Edits to a nanobody designed against cytochrome c4

The target was cytochrome c4 from Pseudomonadota: MKNFLIALLLLGFLTSSTAGTPAKTALCAACHGQQGQSTNPEWPSLAGQHASYLIKQLQDFQQAKTRNALTMTGLSSSLSETEIKELAEFYARQHLPKGSTPEKYLKRGELLYRGGDFAKHITACIACHGPQGTGNAQAGFPVLTGQHAQYTIQQLQAFKDGKRSNDLNSIMRDISARMSQEDMEAVAYYVQGLH

The starting nanobody, numbered sequentially along its chain, was: EVKLVESGGGLVQPGGSLRLSCAASGSLFNFVLIGWYRQTPGKQRDLVADIFLAGELLYGDSVKGRFTISRDNTKNTVYLQMNSLKPEDTAVYYCYGLANSAKEYWGQGTQVTVSS

Predicted starting complex, target first:
């Protein structure tokens, strides 16, 4: 009686047990989440953001001239061009974050996002970022869908103050210059709820 | 209120060594990262070294291979071992902590001077 069926399955089968996660995502995960879905509203989600936008932001942080944040400038300075591209492509293919819009912001936020404000000369956000906040990779308009409202408010304020100036042709600086704090809150919470 | 207190700075000759300490008034587990930045007059603060909560290490290019960051979680203290010191390492060294709340904390700084 011979039932010594040797499981000599040749282990040439282990060729692809771990693919596609760049090693340096470990440096990013503490703030941005392992898949780029941040759980702290002060730190942006990276999941589903356009790779070209992420590449540009990391390069602008490296230069520390038009966008500067102490931690991101320090971290990005340790990244090669190849690592930047790998990280950006990894996060770009992750699922978009999901958030919600508190009821108090729905009316003003929607009006600002879809129609702007003629009296204040605020351009409609939808014109560049699209009806669902998916932006335009080739134009350099980032995804806003599901982004934390607190982060969005901070960036609008940084554009308004000139602390962030890496926007093409000053387009975000010009828009944010015309917004009140209440306008920034309303639209930021509106985009947090886009899906 | 979290406080970060540096010590161990001083004057040293080129090729020498120093060890900086940063004592936190609370648990190091309250930080997503903690580490060291340095500043020379007229320049921005530059990354020297960070240690992340999970233990990942990050070094500035100019100090990689010469400096080593470490921590003692039981003493709530972060260390910077600086070896093979060069005149260009002369700066004020600041302990920096980024809390889980996203709040940033800075020490008062300690002077390191490398000169013959």
């Amino acid at each position: 009686m011979k039932n010594f069926l040797i499981a000599l399955l040749l282990l040439g089968f282990l060729t692809s047990s771990t693919a596609g996660t760049p090693a340096k995502t470990a440096l990013c995960a503490a703030c941005h989440g392992q898949q780029g879905q941040s759980t702290n509203p002060e730190w942006p989600s990276l999941a589903g953001q356009h790779a070209s936008y992420l590449i540009k932001q990391l390069q602008d942080f490296q230069q520390a001239k038009t966008r500067n944040a102490l931690t991101m400038t320090g971290l990005s300075s340790s990244l090669s061009e190849t690592e930047i591209k790998e990280l950006a492509e990894f996060y770009a293919r992750q699922h978009l974050p999901k958030g919600s819009t508190p009821e108090k912001y729905l009316k003003r936020g929607e009006l600002l996002y879809r129609g702007g404000d003629f009296a204040k000369h605020i351009t409609a956000c939808i014109a560049c970022h699209g009806p669902q906040g998916t932006g335009n990779a080739q134009a350099g308009f980032p995804v806003l869908t599901g982004q934390h409202a607190q982060y969005t408010i901070q960036q609008l304020q940084a554009f308004k103050d000139g602390k962030r100036s890496n926007d093409l042709n000053s387009i975000m600086r010009d828009i944010s210059a015309r917004m009140s704090q209440e306008d920034m809150e309303a639209v930021a919470y509106y985009v947090q709820g886009l899906h | 209120e979290v406080k970060l207190v540096e010590s161990g700075g001083g004057l040293v000759q080129p090729g020498g060594s120093l060890r900086l300490s940063c004592a936190a008034s609370g648990s190091l587990f309250n930080f997503v990262l903690i580490g060291w930045y340095r500043q020379t007059p007229g320049k921005q603060r530059d990354l020297v070294a960070d240690i992340f909560l999970a233990g990942e290490l990050l070094y500035g290019d100019s100090v990689k291979g010469r400096f080593t960051i470490s921590r003692d979680n039981t003493k709530n203290t972060v260390y910077l071992q600086m070896n093979s010191l060069k005149p260009e390492d002369t700066a004020v060294y600041y302990c920096y902590g980024l809390a889980n709340s996203a709040k940033e904390y800075w020490g008062q700084g300690t002077q390191v001077t490398v000169s013959s």

All structures and binding effects were computed rather than measured, and could be mistaken.

Candidate 1 combined F52→L and L58→F in CDR2 with L98→A in CDR3. Its binding was predicted to be far worse than that of the running best, the starting design. The three original side chains had rested against target L27, L75 and W43, respectively. The variant could not be placed reliably on the target, so the loss could not be traced to one edit, and all were dropped.

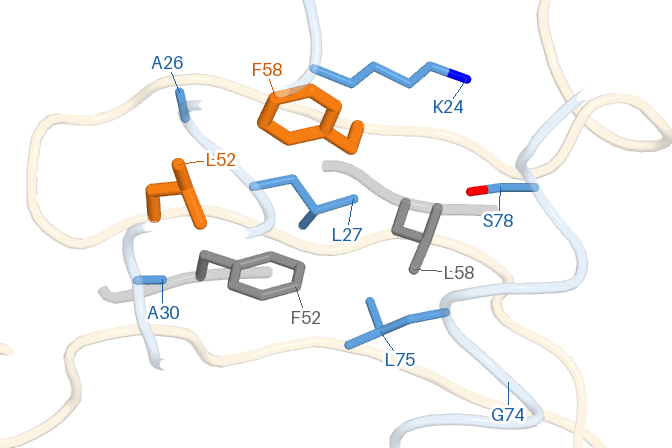
Binder edits L58→F and F52→L near target L27 and L75, with old side chains in gray, new ones in orange and target residues in blue. Throughout, dashed lines are the polar contacts of just the one model drawn; the text follows the consensus of the predictions, so the two can differ.

Candidate 2, the L33→H variant in CDR1, was predicted to bind about as well as the running best. Leucine had only grazed target T71, whereas histidine lay against it and formed a hydrogen bond. Binder E56 meanwhile lost contact with target A26, which may have offset the gain. The edit was not kept.

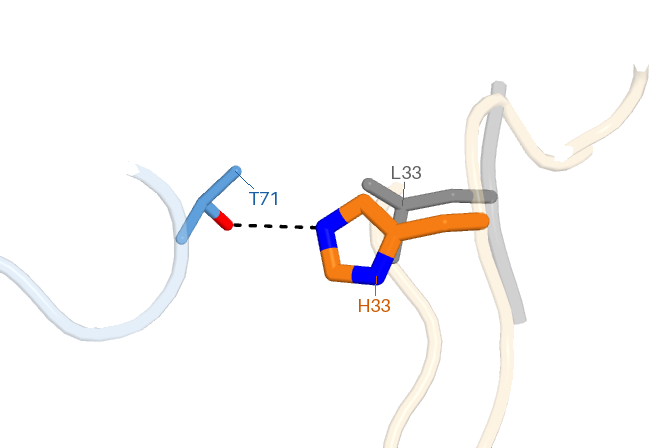
Binder edit L33→H beside target T71.

Candidate 3 altered the binder by F52→I in CDR2 and by Y96→R and N100→Q in CDR3. Its predicted grip on the target was thereby tightened. The smaller isoleucine only brushed target A26, L27 and L75, where phenylalanine had pressed on L27. Arginine preserved tyrosine's contact with target L70 and hydrogen bond to T71, and glutamine preserved a backbone hydrogen bond to target N40. These contacts did not explain the gain. All three edits were carried into the new running best.

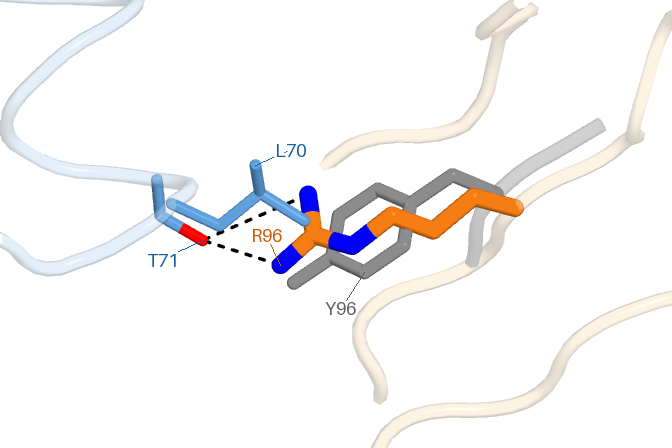
Binder edit Y96→R beside target L70 and T71.

Candidate 4 carried V32→I in CDR1 with R96→K and L98→Y. Binding after these edits was computed to be far worse than that of the running best. Binder V32 had sat against target A30, C31 and W43, L98 against W43 and T71, and R96 had reached L70 and T71. No dependable pose emerged. Two larger side chains may have crowded the area around target W43, or lysine may have replaced arginine poorly. None was kept.

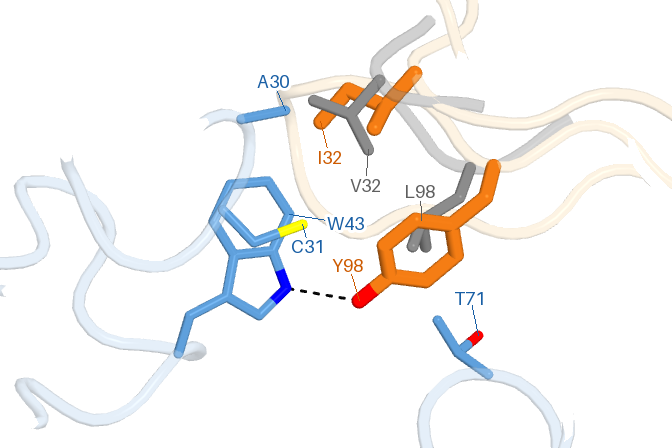
Binder edits V32→I and L98→Y among target A30, C31, W43 and T71.

Candidate 5, with V32→W, R96→Y and the CDR3 edit S101→Q, was a far weaker predicted binder than the running best. Binder S101 had been only marginally in contact with target N40 and E42, while V32 and R96 had held the contacts just described. The variant had no credible pose and was discarded. Tryptophan may have been too bulky for valine's place, although the edits were not separated.

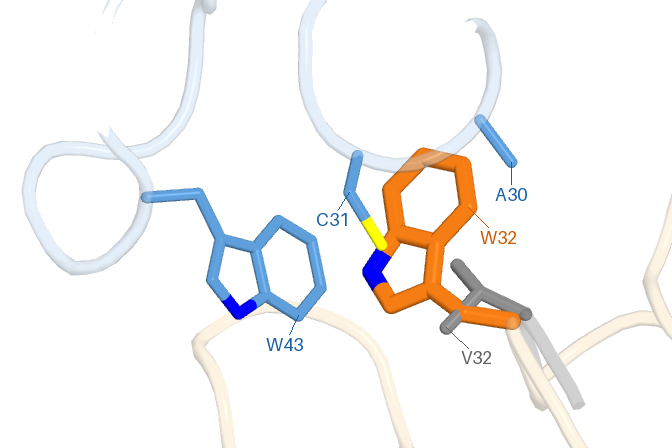
Binder edit V32→W, laid onto the earlier design's pose, near target A30, C31 and W43.

Candidate 6 introduced L53→A and L58→Y in CDR2 and A102→N in CDR3. The modelled grip was greatly tightened. Binder Y58 kept leucine's contacts with target L27 and L75, added one with S78, and hydrogen-bonded to S77, S78 and the backbone of G74. A ring bearing a hydroxyl plausibly suited this helical patch, where leucines lie beside polar groups. Binder N102 retained alanine's contacts with target E42 and W43 and added hydrogen bonds to both. A53 just reached target A30, where leucine had made no consistent contact.

Elsewhere, binder Q44 gained a hydrogen bond to target N68, and binder L47 and D61 met target L75 and S78, respectively. Binder E56 lost contact with target L27, as did R96 with target L70. The credit could not be divided from this candidate alone, and all three edits entered the running best.

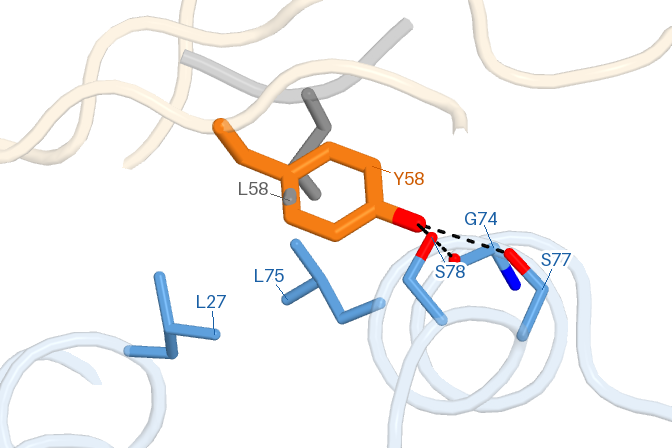
Binder edit L58→Y among target L27, G74, L75, S77 and S78.

Candidate 7 combined I52→F, Y58→L and N102→P. Its binding was expected to be far worse than that of the running best. Phenylalanine touched target L75 as well as L27, but leucine retained only L75, and proline lay against target N40, E42 and W43 without hydrogen bonding. Binder L47 and D61 also lost their newly gained contacts. The loss of hydrogen bonds at both 58 and 102 was a likely cause, and the edits were rejected.

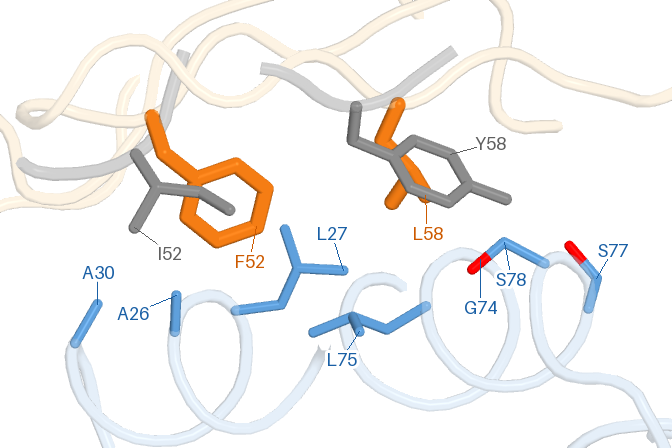
Binder edits Y58→L and I52→F near target L27, G74, L75, S77 and S78.

Candidate 8, the E56→T variant in CDR2, was predicted to be a stronger binder than the running best. Both side chains rested on target A26, and binder Q100 gained a contact with target W43. A short, uncharged side chain may have suited the small nonpolar alanine better than glutamate did, though the contacts left the reason uncertain. This became the running best.

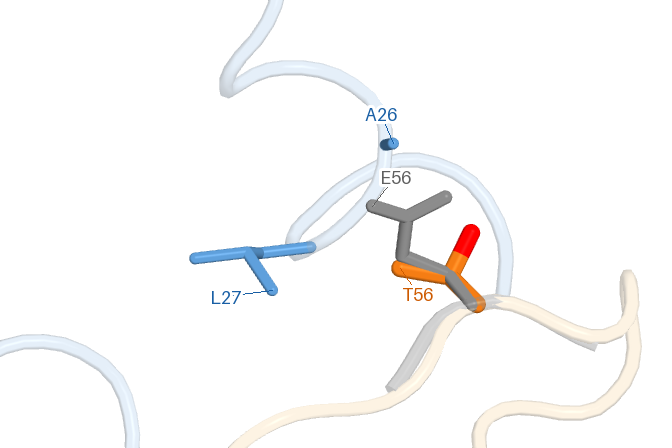
Binder edit E56→T beside target A26 and L27.

Candidate 9 altered the binder by N102→P alone. Its computed grip was greatly loosened. Proline still lay against target E42 and W43 but formed neither of asparagine's hydrogen bonds. Binder V32 also lost contact with target C31, and Q100 with target W43. This target loop appeared to favor a polar partner, although proline's rigid backbone may also have disturbed CDR3. Asparagine was retained.

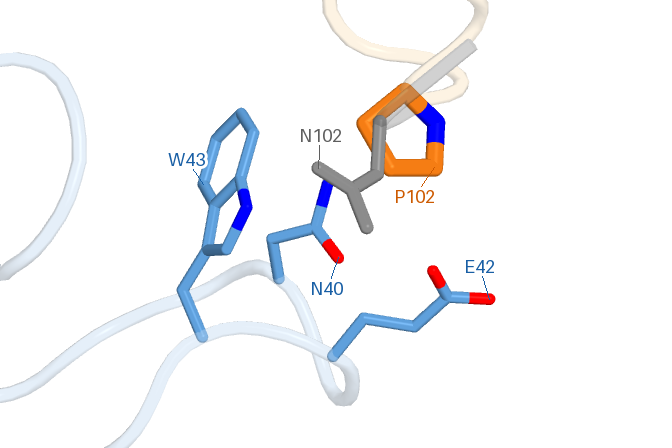
Binder edit N102→P beside target N40, E42 and W43.

Candidate 10 carried S101→T, and its predicted binding was on par with that of the running best. Like serine, threonine only skimmed target N40 and E42, so the added methyl group probably had little to engage. Serine stayed.

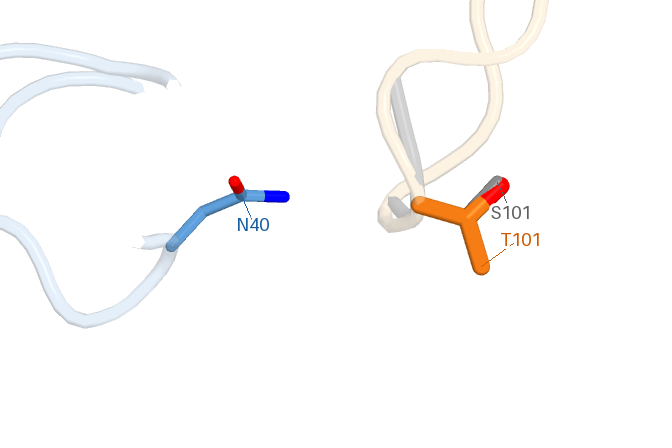
Binder edit S101→T near target N40.

Candidate 11, with Y58→N, L98→W and Q100→V, was modelled as a far weaker binder than the running best. No trustworthy pose was found. The edits replaced the tyrosine that engaged target L27, G74, L75, S77 and S78, along with two side chains resting on target W43. Asparagine may have been too short to stand in for tyrosine, but any of the three edits could have contributed, and none was kept.

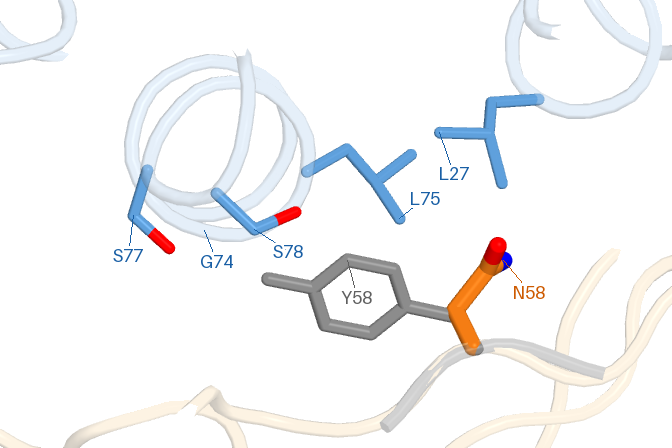
Binder edit Y58→N, laid onto the earlier design's pose, near target L27, G74, L75, S77 and S78.

Candidate 12 changed the binder by Y58→L alone. Its predicted grip was thereby loosened. Leucine touched target L75 and S78 but lost L27 and all of tyrosine's hydrogen bonds. Binder L47, D61 and Q100 lost contacts with target L75, S78 and W43, respectively, while R96 regained target L70. This reversal isolated a contribution from tyrosine, probably through both its reach and its hydroxyl, and Y58 was kept.

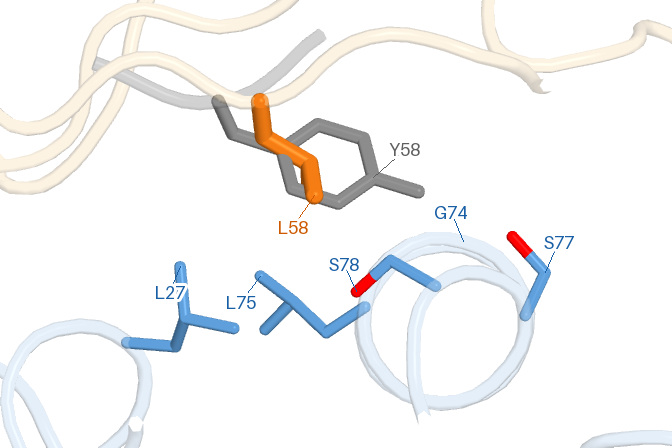
Binder edit Y58→L among target L27, G74, L75, S77 and S78.

Candidate 13 combined I52→F, Y58→R and Q100→N. Binding was predicted to be far worse than that of the running best, and the variant could not be positioned with confidence. Binder I52 had contacted target L27, and Q100 target N40 and W43. Arginine can donate hydrogen bonds but may have matched the target leucines less well than the ring of Y58. The individual effects were unresolved, and the edits were dropped.

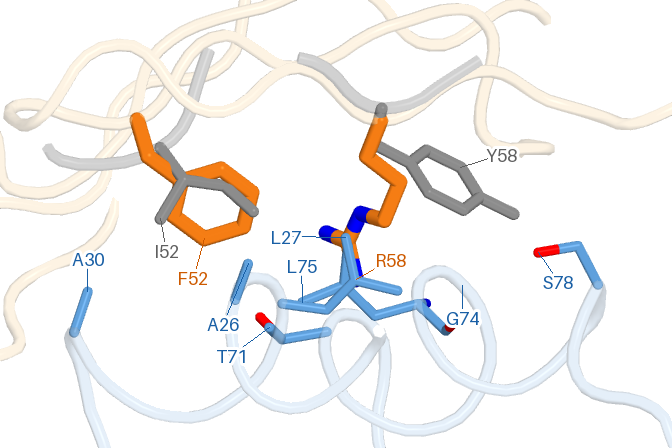
Binder edits Y58→R and I52→F, laid onto the earlier design's pose, near target L27, G74, L75 and S78.

Candidate 14, the I52→F variant, was a weaker predicted binder than the running best. Phenylalanine extended isoleucine's contact with target L27 to A30 and L75, but binder V32 lost target C31. The ring may have held neighboring residues away from the target, so that wider contact at one position brought no overall benefit. Isoleucine was retained.

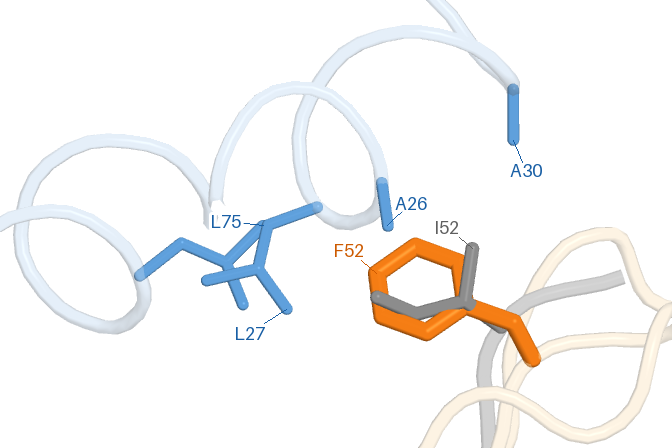
Binder edit I52→F among target A26, L27, A30 and L75.

Candidate 15 altered the binder by R96→Y. Its modelled grip was greatly loosened. Tyrosine leaned on target L70 but lacked arginine's hydrogen bond to T71, and binder Q100 lost target W43. Tyrosine had reached T71 in the starting design, so the flexible arginine may have been better able to keep that bond in the edited interface. The edit was rejected.

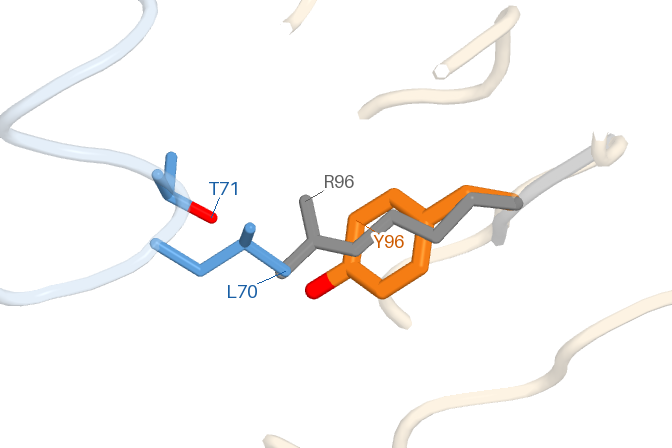
Binder edit R96→Y beside target L70 and T71.

The best design overall was candidate 8, which carried F52→I, L53→A, E56→T, L58→Y, Y96→R, N100→Q and A102→N. It had a confidently modelled interface and was predicted to bind far better than the starting design.

Its sequence was: EVKLVESGGGLVQPGGSLRLSCAASGSLFNFVLIGWYRQTPGKQRDLVADIIAAGTLYYGDSVKGRFTISRDNTKNTVYLQMNSLKPEDTAVYYCRGLAQSNKEYWGQGTQVTVSS

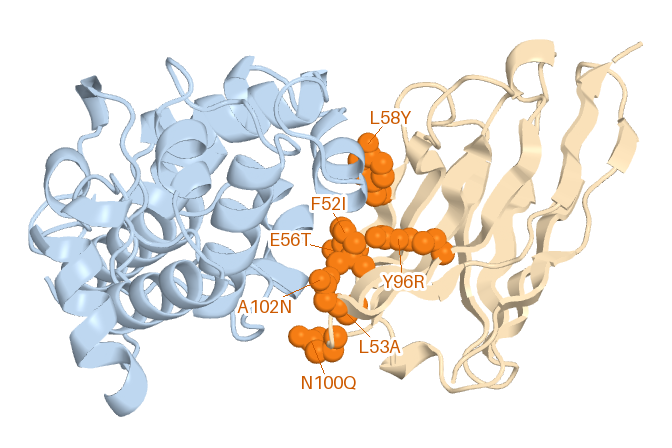
The final complex, with the target in pale blue, the binder in pale orange and side chains that differ from the start as orange spheres.

The predictions favored a binder that paired nonpolar contact with well-placed hydrogen bonds. Single edits supported tyrosine at binder position 58, against target L27 and L75 and bonded to G74, S77 and S78; asparagine at 102, bonded to target E42 and W43; and arginine at 96, bonded to target T71. They also favored compact side chains on the target's A26 and L27, namely threonine at 56 and isoleucine at 52. Binder V32, L98 and Q100 surrounded target W43, while framework residues Y37 and W106 covered target L70 and L47 met target G74 and L75.

The predictions disfavored proline at 102, tyrosine at 96, leucine at 58, phenylalanine at 52 and glutamate at 56. Every candidate that changed V32 or L98 lacked a reliable pose, which argued for leaving them alone, although neither was edited by itself. The edits tried at binder positions 33 and 101 made little predicted difference.